Nanobody substitutions against a Frankiaceae NUDIX hydrolase

The target is a NUDIX hydrolase from Frankiaceae: MAVTNNAVIGVALGYIEANPDETDLLRSLIVLALHGPPVVTRSTTPAHVTCSAVLVSPDWRVLQTRRRPARNWRLPGGHIDPEDQSLLGAALRHLATEADIEANGLIPASVLPVDVTAHPIDAVPALSEPEHVHYEATFLLHVDDRTLPEPSGRGISRRWVNLADVRGKLGDKLRLASNRAEV

Starting nanobody, numbered sequentially along its chain: QVQLQESGGGSVQPGGSLTLSCAASGYTDIIDDDGWFRQAPGKENEGVAAIYKEGGSTTYADSVKGRFTISRDNAKDTVYLRMNSLKPEDTAIYYCASVFYLDRGTIFTEYWGQGTQVTVSS

Predicted starting complex, target first:
């Protein structure tokens, strides 16, 4: 079953409960989902939902990917498909397709995202896409060791980075999560 | 690094059909999404259709909904625009475009073909 607006509202409310200082950020998404078009549909404006996966090793290194010729390293992630049954499931699919890492052997930290951000997205003239906003839900996943199978796809690079080098709100969220795990 | 070549344009009577092809060459593994545009004489470019590699969904301009179909053959790295029930107002140069996202939605590169003429004359 596709991800519904009600499912997105449920995730947003759960995230707010864990992150009450971010209520204003999620309010706009919830309002859109209550009375608007499907918020997981890529063509939905003024905003729609995307996802990403942050995969951590036991020593809290973070997986990043890069697809050549791009120079920037990033988390696996992207849009929600009609076949996805949850936002977490979408994040796992992107991890599989963009990093060649299958979901077996991965342990989600929660069914709720560890971080949610809003990104302004420029218009894409080649696709007749107007300016809009992505609400990106990031899911934290654990793996037992850093060993990666050989990638099956060409042009995909993968690396582990130190948690200390992950900047911004996501980095802060991950550092808090790592401290709780050490207790 | 990616080159696009359109084909299949030509002249047709109103009500006729044409199928345009857009063959991609070079480092085509990076192509994420594809689209078709048209430019009629004296008018601005108009987006016609788009197809997204992720999920395979499609979008269409209102002026062509129900008459045009975009599709992609990943094995041939080719995008098609099947045009049915053609009208004189469909007369234009048709361009294909492809998008590669360097970052999710914030940084991208566009590739454009050289165009193919479609003429619908009464």
């Amino acid at each position: 079953m596709a991800v519904t607006n009600n499912a997105v509202i449920g995730v947003a409310l759960g995230y707010i409960e864990a992150n009450p200082d971010e209520t204003d950020l999620l309010r706009s998404l919830i309002v859109l989902a209550l009375h608007g078009p499907p918020v997981v549909t890529r063509s939905t404006t003024p905003a729609h939902v995307t996802c990403s996966a942050v995969l951590v090793s036991p020593d809290w290194r973070v997986l990043q990917t890069r697809r050549r010729p791009a120079r920037n390293w990033r988390l696996p992630g992207g849009h929600i498909d009609p076949e996805d049954q949850s936002l977490l499931g979408a994040a796992l699919r992107h991890l599989a397709t963009e990093a060649d890492i299958e979901a077996n052997g991965l342990i989600p930290a929660s069914v709720l995202p560890v971080d949610v951000t809003a990104h302004p997205i420029d218009a894409v003239p080649a696709l007749s896409e107007p300016e809009h906003v992505h609400y990106e839900a990031t899911f934290l996943l654990h793996v037992d060791d850093r060993t990666l199978p050989e990638p099956s796809g060409r042009g995909i690079s993968r690396r582990w980075v130190n948690l200390a080098d992950v900047r911004g709100k996501l980095g802060d969220k991950l550092r808090l999560a790592s401290n709780r795990a050490e207790v | 690094q990616v080159q696009l070549q359109e084909s299949g344009g030509g002249s047709v009577q109103p009500g006729g059909s044409l199928t345009l092809s857009c063959a991609a060459s070079g480092y085509t593994d990076i192509i994420d999404d594809d689209g078709w545009f048209r430019q009629a004489p004296g008018k601005e470019n108009e987006g016609v259709a788009a197809i997204y590699k992720e999920g395979g969904s499609t979008t269409y301009a209102d002026s062509v909904k129900g008459r045009f179909t975009i599709s992609r053959d990943n094995a041939k790295d080719t995008v098609y625009l099947r045009m049915n029930s053609l009208k004189p107002e469909d007369t234009a140069i048709y361009y294909c475009a492809s998008v590669f996202y360097l970052d999710r939605g914030t940084i991208f590169t566009e590739y454009w073909g050289q165009g193919t003429q479609v003429t619908v004359s009464s």

Every structure and effect on binding described here comes from computation, not experiment.

1. The first round applies D32→N + A50→G + F108→L to the starting baseline. Binder D32 forms a salt bridge with target R67, A50 rests against target L127, and F108 covers target V124 and P125. The result is a predicted loss, with no reliable model of the complex. Removing a charge pair and trimming nonpolar contacts could both contribute.

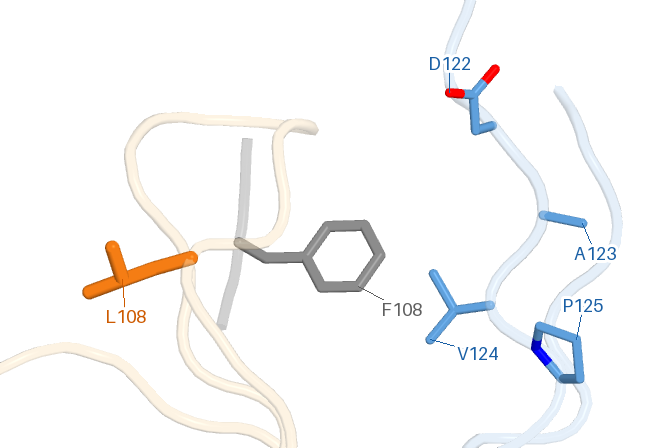
F108→L beside target V124 and P125, with the old side chain gray, the new one orange and target residues blue. Only one of the repeated predictions is pictured each time, with dashes for its possible hydrogen bonds; some don't hold up in repeat predictions, and the text doesn't count them.

2. In Y27→H + D34→E + L102→S, the first two original residues only graze target R68 and L127, respectively, while L102 lies against target A70. This variant is expected to be a weaker binder. Its placement is uncertain, and such sparse original contacts do not explain why.

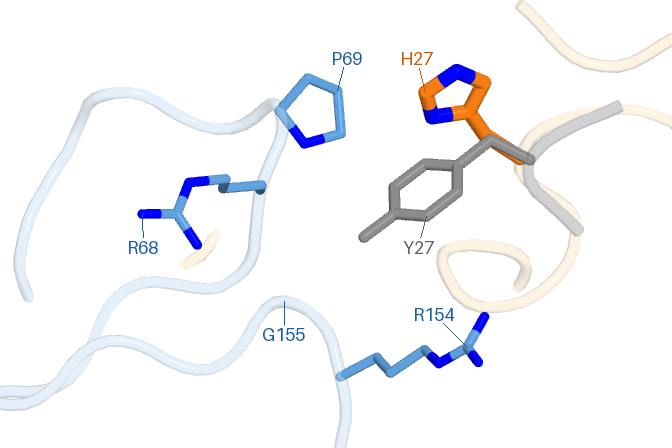
Y27→H overlaid on the baseline pose, near target R68, P69 and R154.

3. Next comes Y52→K + E54→P + V99→S. Binder Y52 touches target R42 and L127 and hydrogen-bonds to E129. Binder E54 pairs with target R93 and hydrogen-bonds to H94, while binder V99 meets target V124 and L127. A large predicted loss follows, without a dependable pose. Lysine may repel target R42, proline may distort CDR2, and serine offers little nonpolar surface.

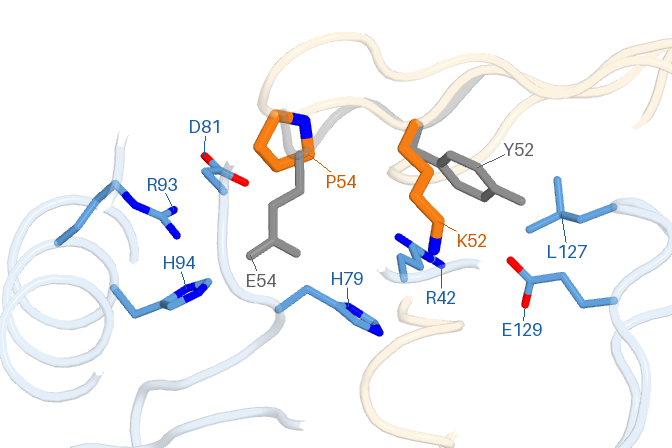
Y52→K + E54→P overlaid on the baseline pose, with target R42, R93, H94 and E129.

4. E54→N + A97→F + F100→Y alters the partner of target R93 and H94, an alanine against target A126, and a ring against target R67 and P69. The combination is predicted to diminish binding sharply. No trustworthy complex emerges, so the lost charge cannot be separated from the added bulk as a possible cause.

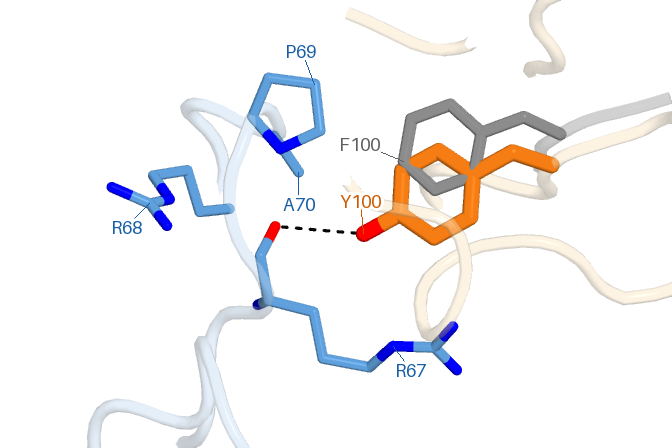
F100→Y beside target R67, R68, P69 and A70.

5. D32→E + A97→V + R104→M revisits the contacts with target R67 and A126. Binder R104 forms a salt bridge with target E136, hydrogen-bonds to the L75 backbone and touches G77, though it sits near the target's positive R74. Weaker binding is predicted, and the pose is unresolved. Methionine cannot keep the salt bridge, which may outweigh any relief from repulsion.

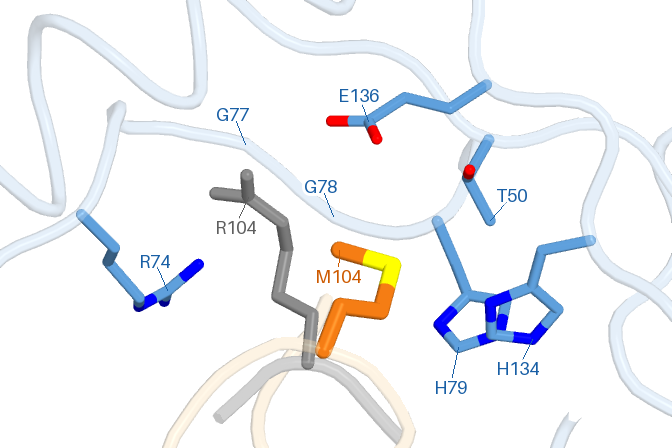
R104→M among target R74, G77 and E136.

6. D32→Y + F108→P replaces the acid paired with target R67 and the ring over target V124 and P125. The pair brings a predicted loss, with no convincing placement. Tyrosine lacks the complementary charge, and proline may constrain CDR3 unfavorably.

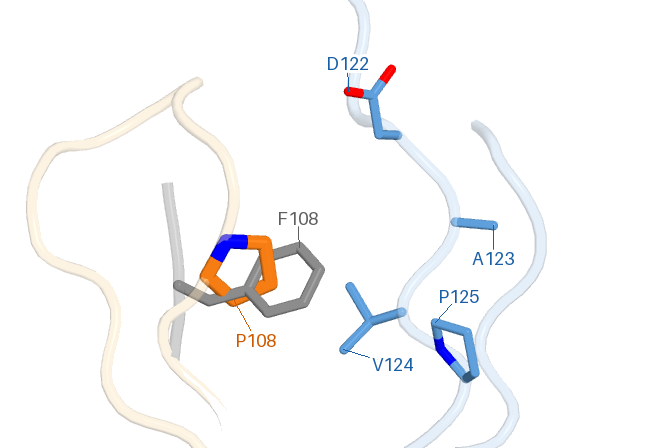
F108→P beside the target stretch from D122 to P125.

7. Still on the starting sequence, Y101→W + G105→Y changes a tyrosine hydrogen-bonded to target R42 and a glycine that brushes target I121 and D122. This is a predicted gain and becomes the baseline. W101 lies against target V124, and Y105 reaches target G78, H79 and H134, although binder A50 loses its contact with target L127. Placing a ring beside target histidines, where there was no side chain, plausibly helps, but neither substitution is tested alone.

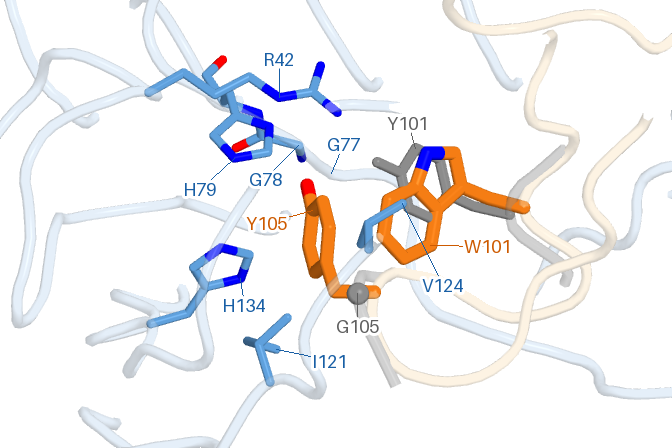
Y101→W + G105→Y with target R42, H79, V124 and H134.

8. The next round tries Y52→W + L102→E + F108→H. In the baseline, Y52 touches target R42 and hydrogen-bonds to E129, L102 scarcely reaches target A70, and F108 covers target V124 and P125. The variant is expected to be a stronger binder, and all three substitutions carry forward. W52 lies against target R42 and S43, E102 meets target A70 and hydrogen-bonds to the R71 backbone, and H108 retains target V124. Binder A50 regains target L127 and F100 adds target A70, while E110 loses its hydrogen bond to target A126. The broader ring and an acid beside an arginine-rich target loop may account for the gain.

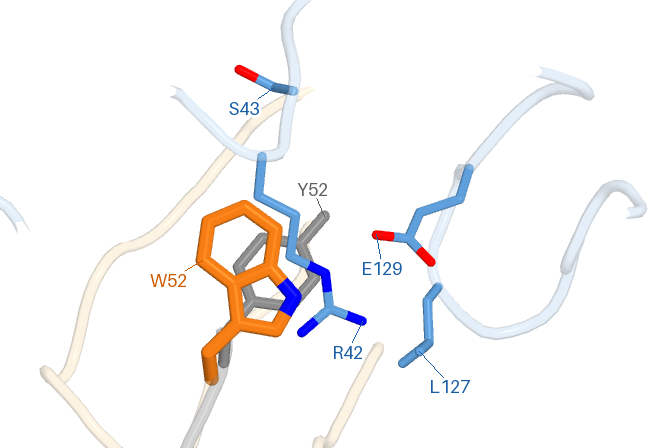
Y52→W near target R42, S43, L127 and E129.

9. D33→W + A50→F + E102→L changes an aspartate that pairs with target R42, an alanine that shares target L127 with it, and the glutamate beside target A70 and R71. Binding is predicted to fall steeply, and the complex cannot be modelled reliably. Large rings may crowd target L127, while the salt bridge and the glutamate's hydrogen bond are presumably forfeited.

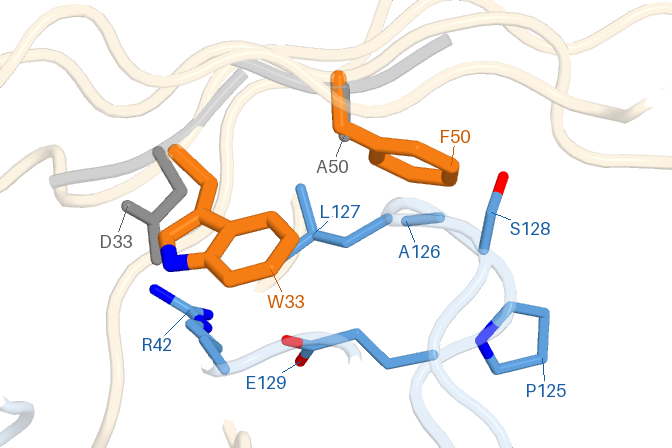
D33→W + A50→F overlaid on the baseline pose, with target R42 and P125 through E129.

10. In D33→I + T59→S + E110→G, D33 engages target R42 and L127, T59 has no consistent partner, and E110 only skims target V124 and A126. A much weaker binder is expected, with no settled pose. Losing the salt bridge is the likeliest explanation, though glycine could also loosen CDR3.

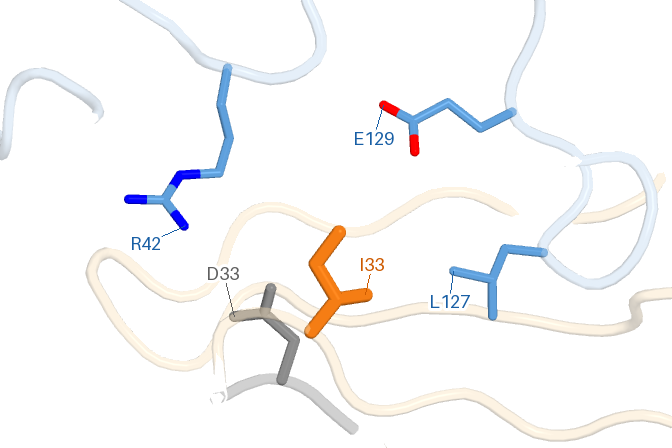
D33→I beside target R42, L127 and E129.

11. W52→F + A97→Y + D103→T affects the ring against target R42 and S43, an alanine now grazing target A126, and an aspartate loosely adjoining target N72 and R74. The set is predicted to diminish binding. F52 touches target R42 and L127, Y97 packs and hydrogen-bonds along the backbone of target A126 and L127, and T103 brushes target R74. Binder G55 and T59 gain hydrogen bonds, but E102 loses its bond to target R71 and W112 leaves target A126. The added contacts apparently fail to repay those surrendered.

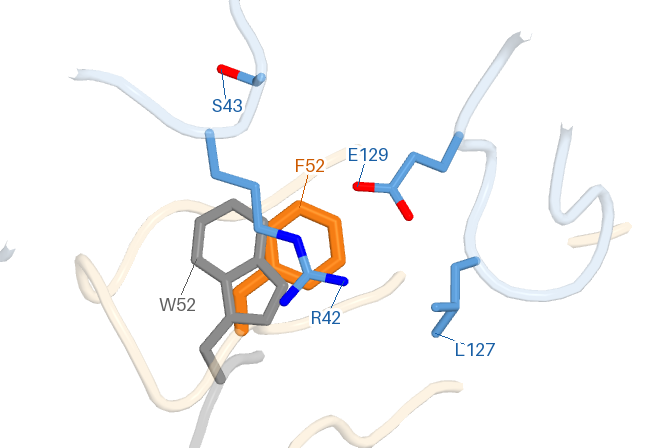
W52→F near target R42, S43 and L127.

12. With I30→R + G35→S + I107→F, the original I30 rests on target P69, G35 lightly meets target A126 and L127, and I107 grazes target N72. The outcome is a predicted loss. R30 keeps target P69, S35 hydrogen-bonds to the backbone of target A126 and touches L127, and F107 finds no lasting partner. Binder R104 now packs against target R74, and E54 moves clear of the target's like-charged D81. However, A50 loses target L127 and F100 loses target R67, suggesting that established packing is disturbed.

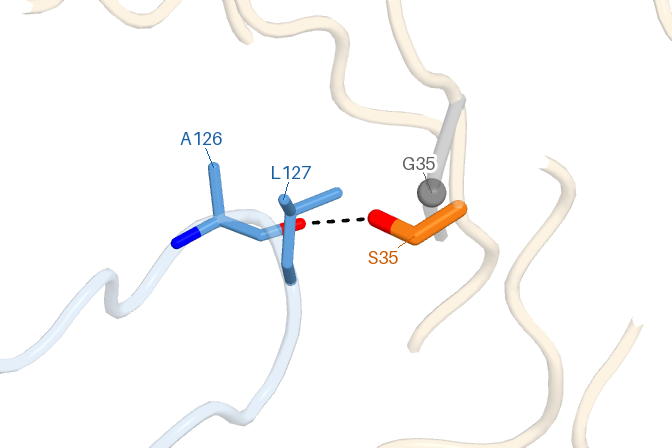
G35→S beside target A126 and L127.

13. D34→N + S57→R + W101→Y changes an aspartate at the edge of target L127, a serine without a regular contact, and the tryptophan on target V124. Together they are predicted to boost binding, giving a new baseline. N34 remains marginal, R57 reaches target P82, and Y101 hydrogen-bonds to target R42 and, through its own backbone, target R67. Binder W52 gains a hydrogen bond to target E129. Binder R104 moves away from target R74, although K53 and E54 approach the target's like-charged R67 and E98. The added hydrogen bonds may explain the gain, and tyrosine's return hints that Y105 matters more than W101 in round 7.

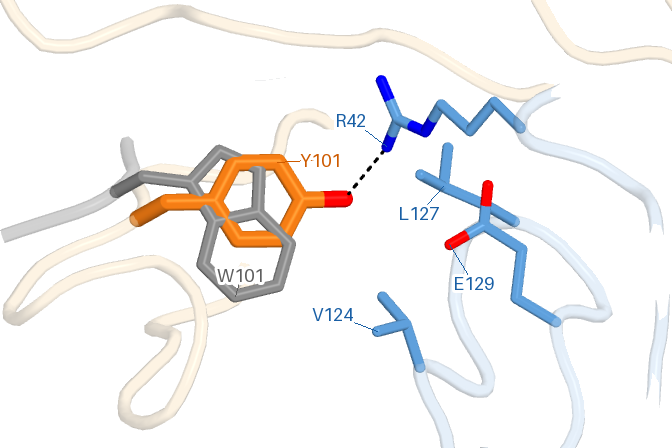
W101→Y with target R42, V124, L127 and E129.

14. D33→G + V99→I + F100→Y alters the aspartate against target R42 and L127, the valine against target V124 and L127, and the ring against target R67 and P69. The predicted loss is large, and no credible pose results. Removing the acid is the most drastic change, but F100→Y also appears in round 4's large loss and remains suspect.

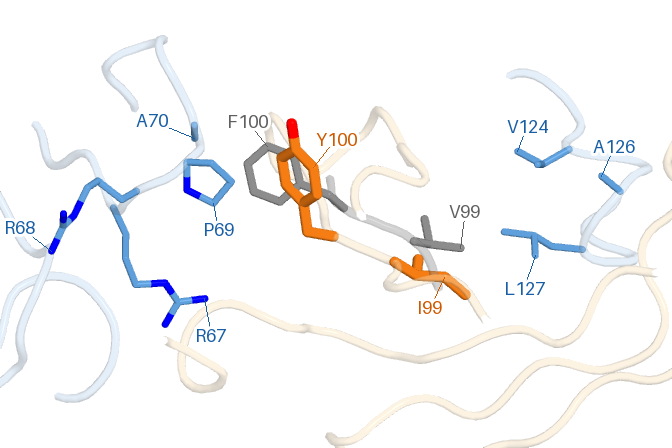
V99→I + F100→Y with target R67, P69, V124 and L127.

15. D33→E + G35→R + F100→L lengthens the acid paired with target R42, enlarges the glycine near target A126 and L127, and removes the ring against target R67 and P69. This variant is expected to be a far weaker binder, and its placement is unclear. The salt bridge may need aspartate's exact reach, though a crowded arginine or the missing ring could equally be responsible.

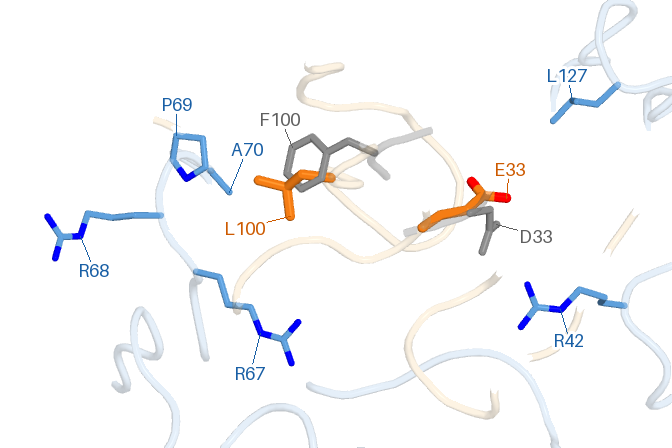
D33→E + F100→L with target R42, R67, P69 and L127.

The best design, from round 13, carries D34→N + Y52→W + S57→R + L102→E + G105→Y + F108→H. It is expected to be a much stronger binder than the start, with moderate confidence in its modelled interface.

Final sequence: QVQLQESGGGSVQPGGSLTLSCAASGYTDIIDDNGWFRQAPGKENEGVAAIWKEGGRTTYADSVKGRFTISRDNAKDTVYLRMNSLKPEDTAIYYCASVFYEDRYTIHTEYWGQGTQVTVSS

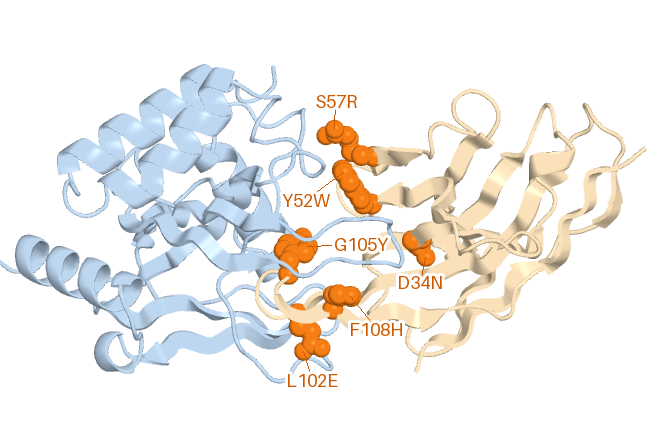
The final complex, with the target pale blue, the binder pale orange and side chains that differ from the start as orange spheres.

The predictions favor short acids at binder positions 32 and 33, facing target R67 and R42. They also favor aromatic side chains: W52 against target R42 and S43, F100 against target R67 and P69, Y101 hydrogen-bonded to target R42, and Y105 against target H79 and H134. Binder R104 complements target E136, while E102 appears to suit the arginine-rich loop around target A70. The target's nonpolar stretch from V124 to L127 is held by binder F37, A97, V99, H108 and W112, with E110 hydrogen-bonding to its backbone.

Because substitutions come in groups, these preferences are inferences. The clearest warning concerns binder D33, whose every replacement accompanies a large predicted loss. The predictions also discourage replacing binder D32, A97 or F100, putting proline in the contacting loops, and adding hydrogen bonds at the expense of existing packing.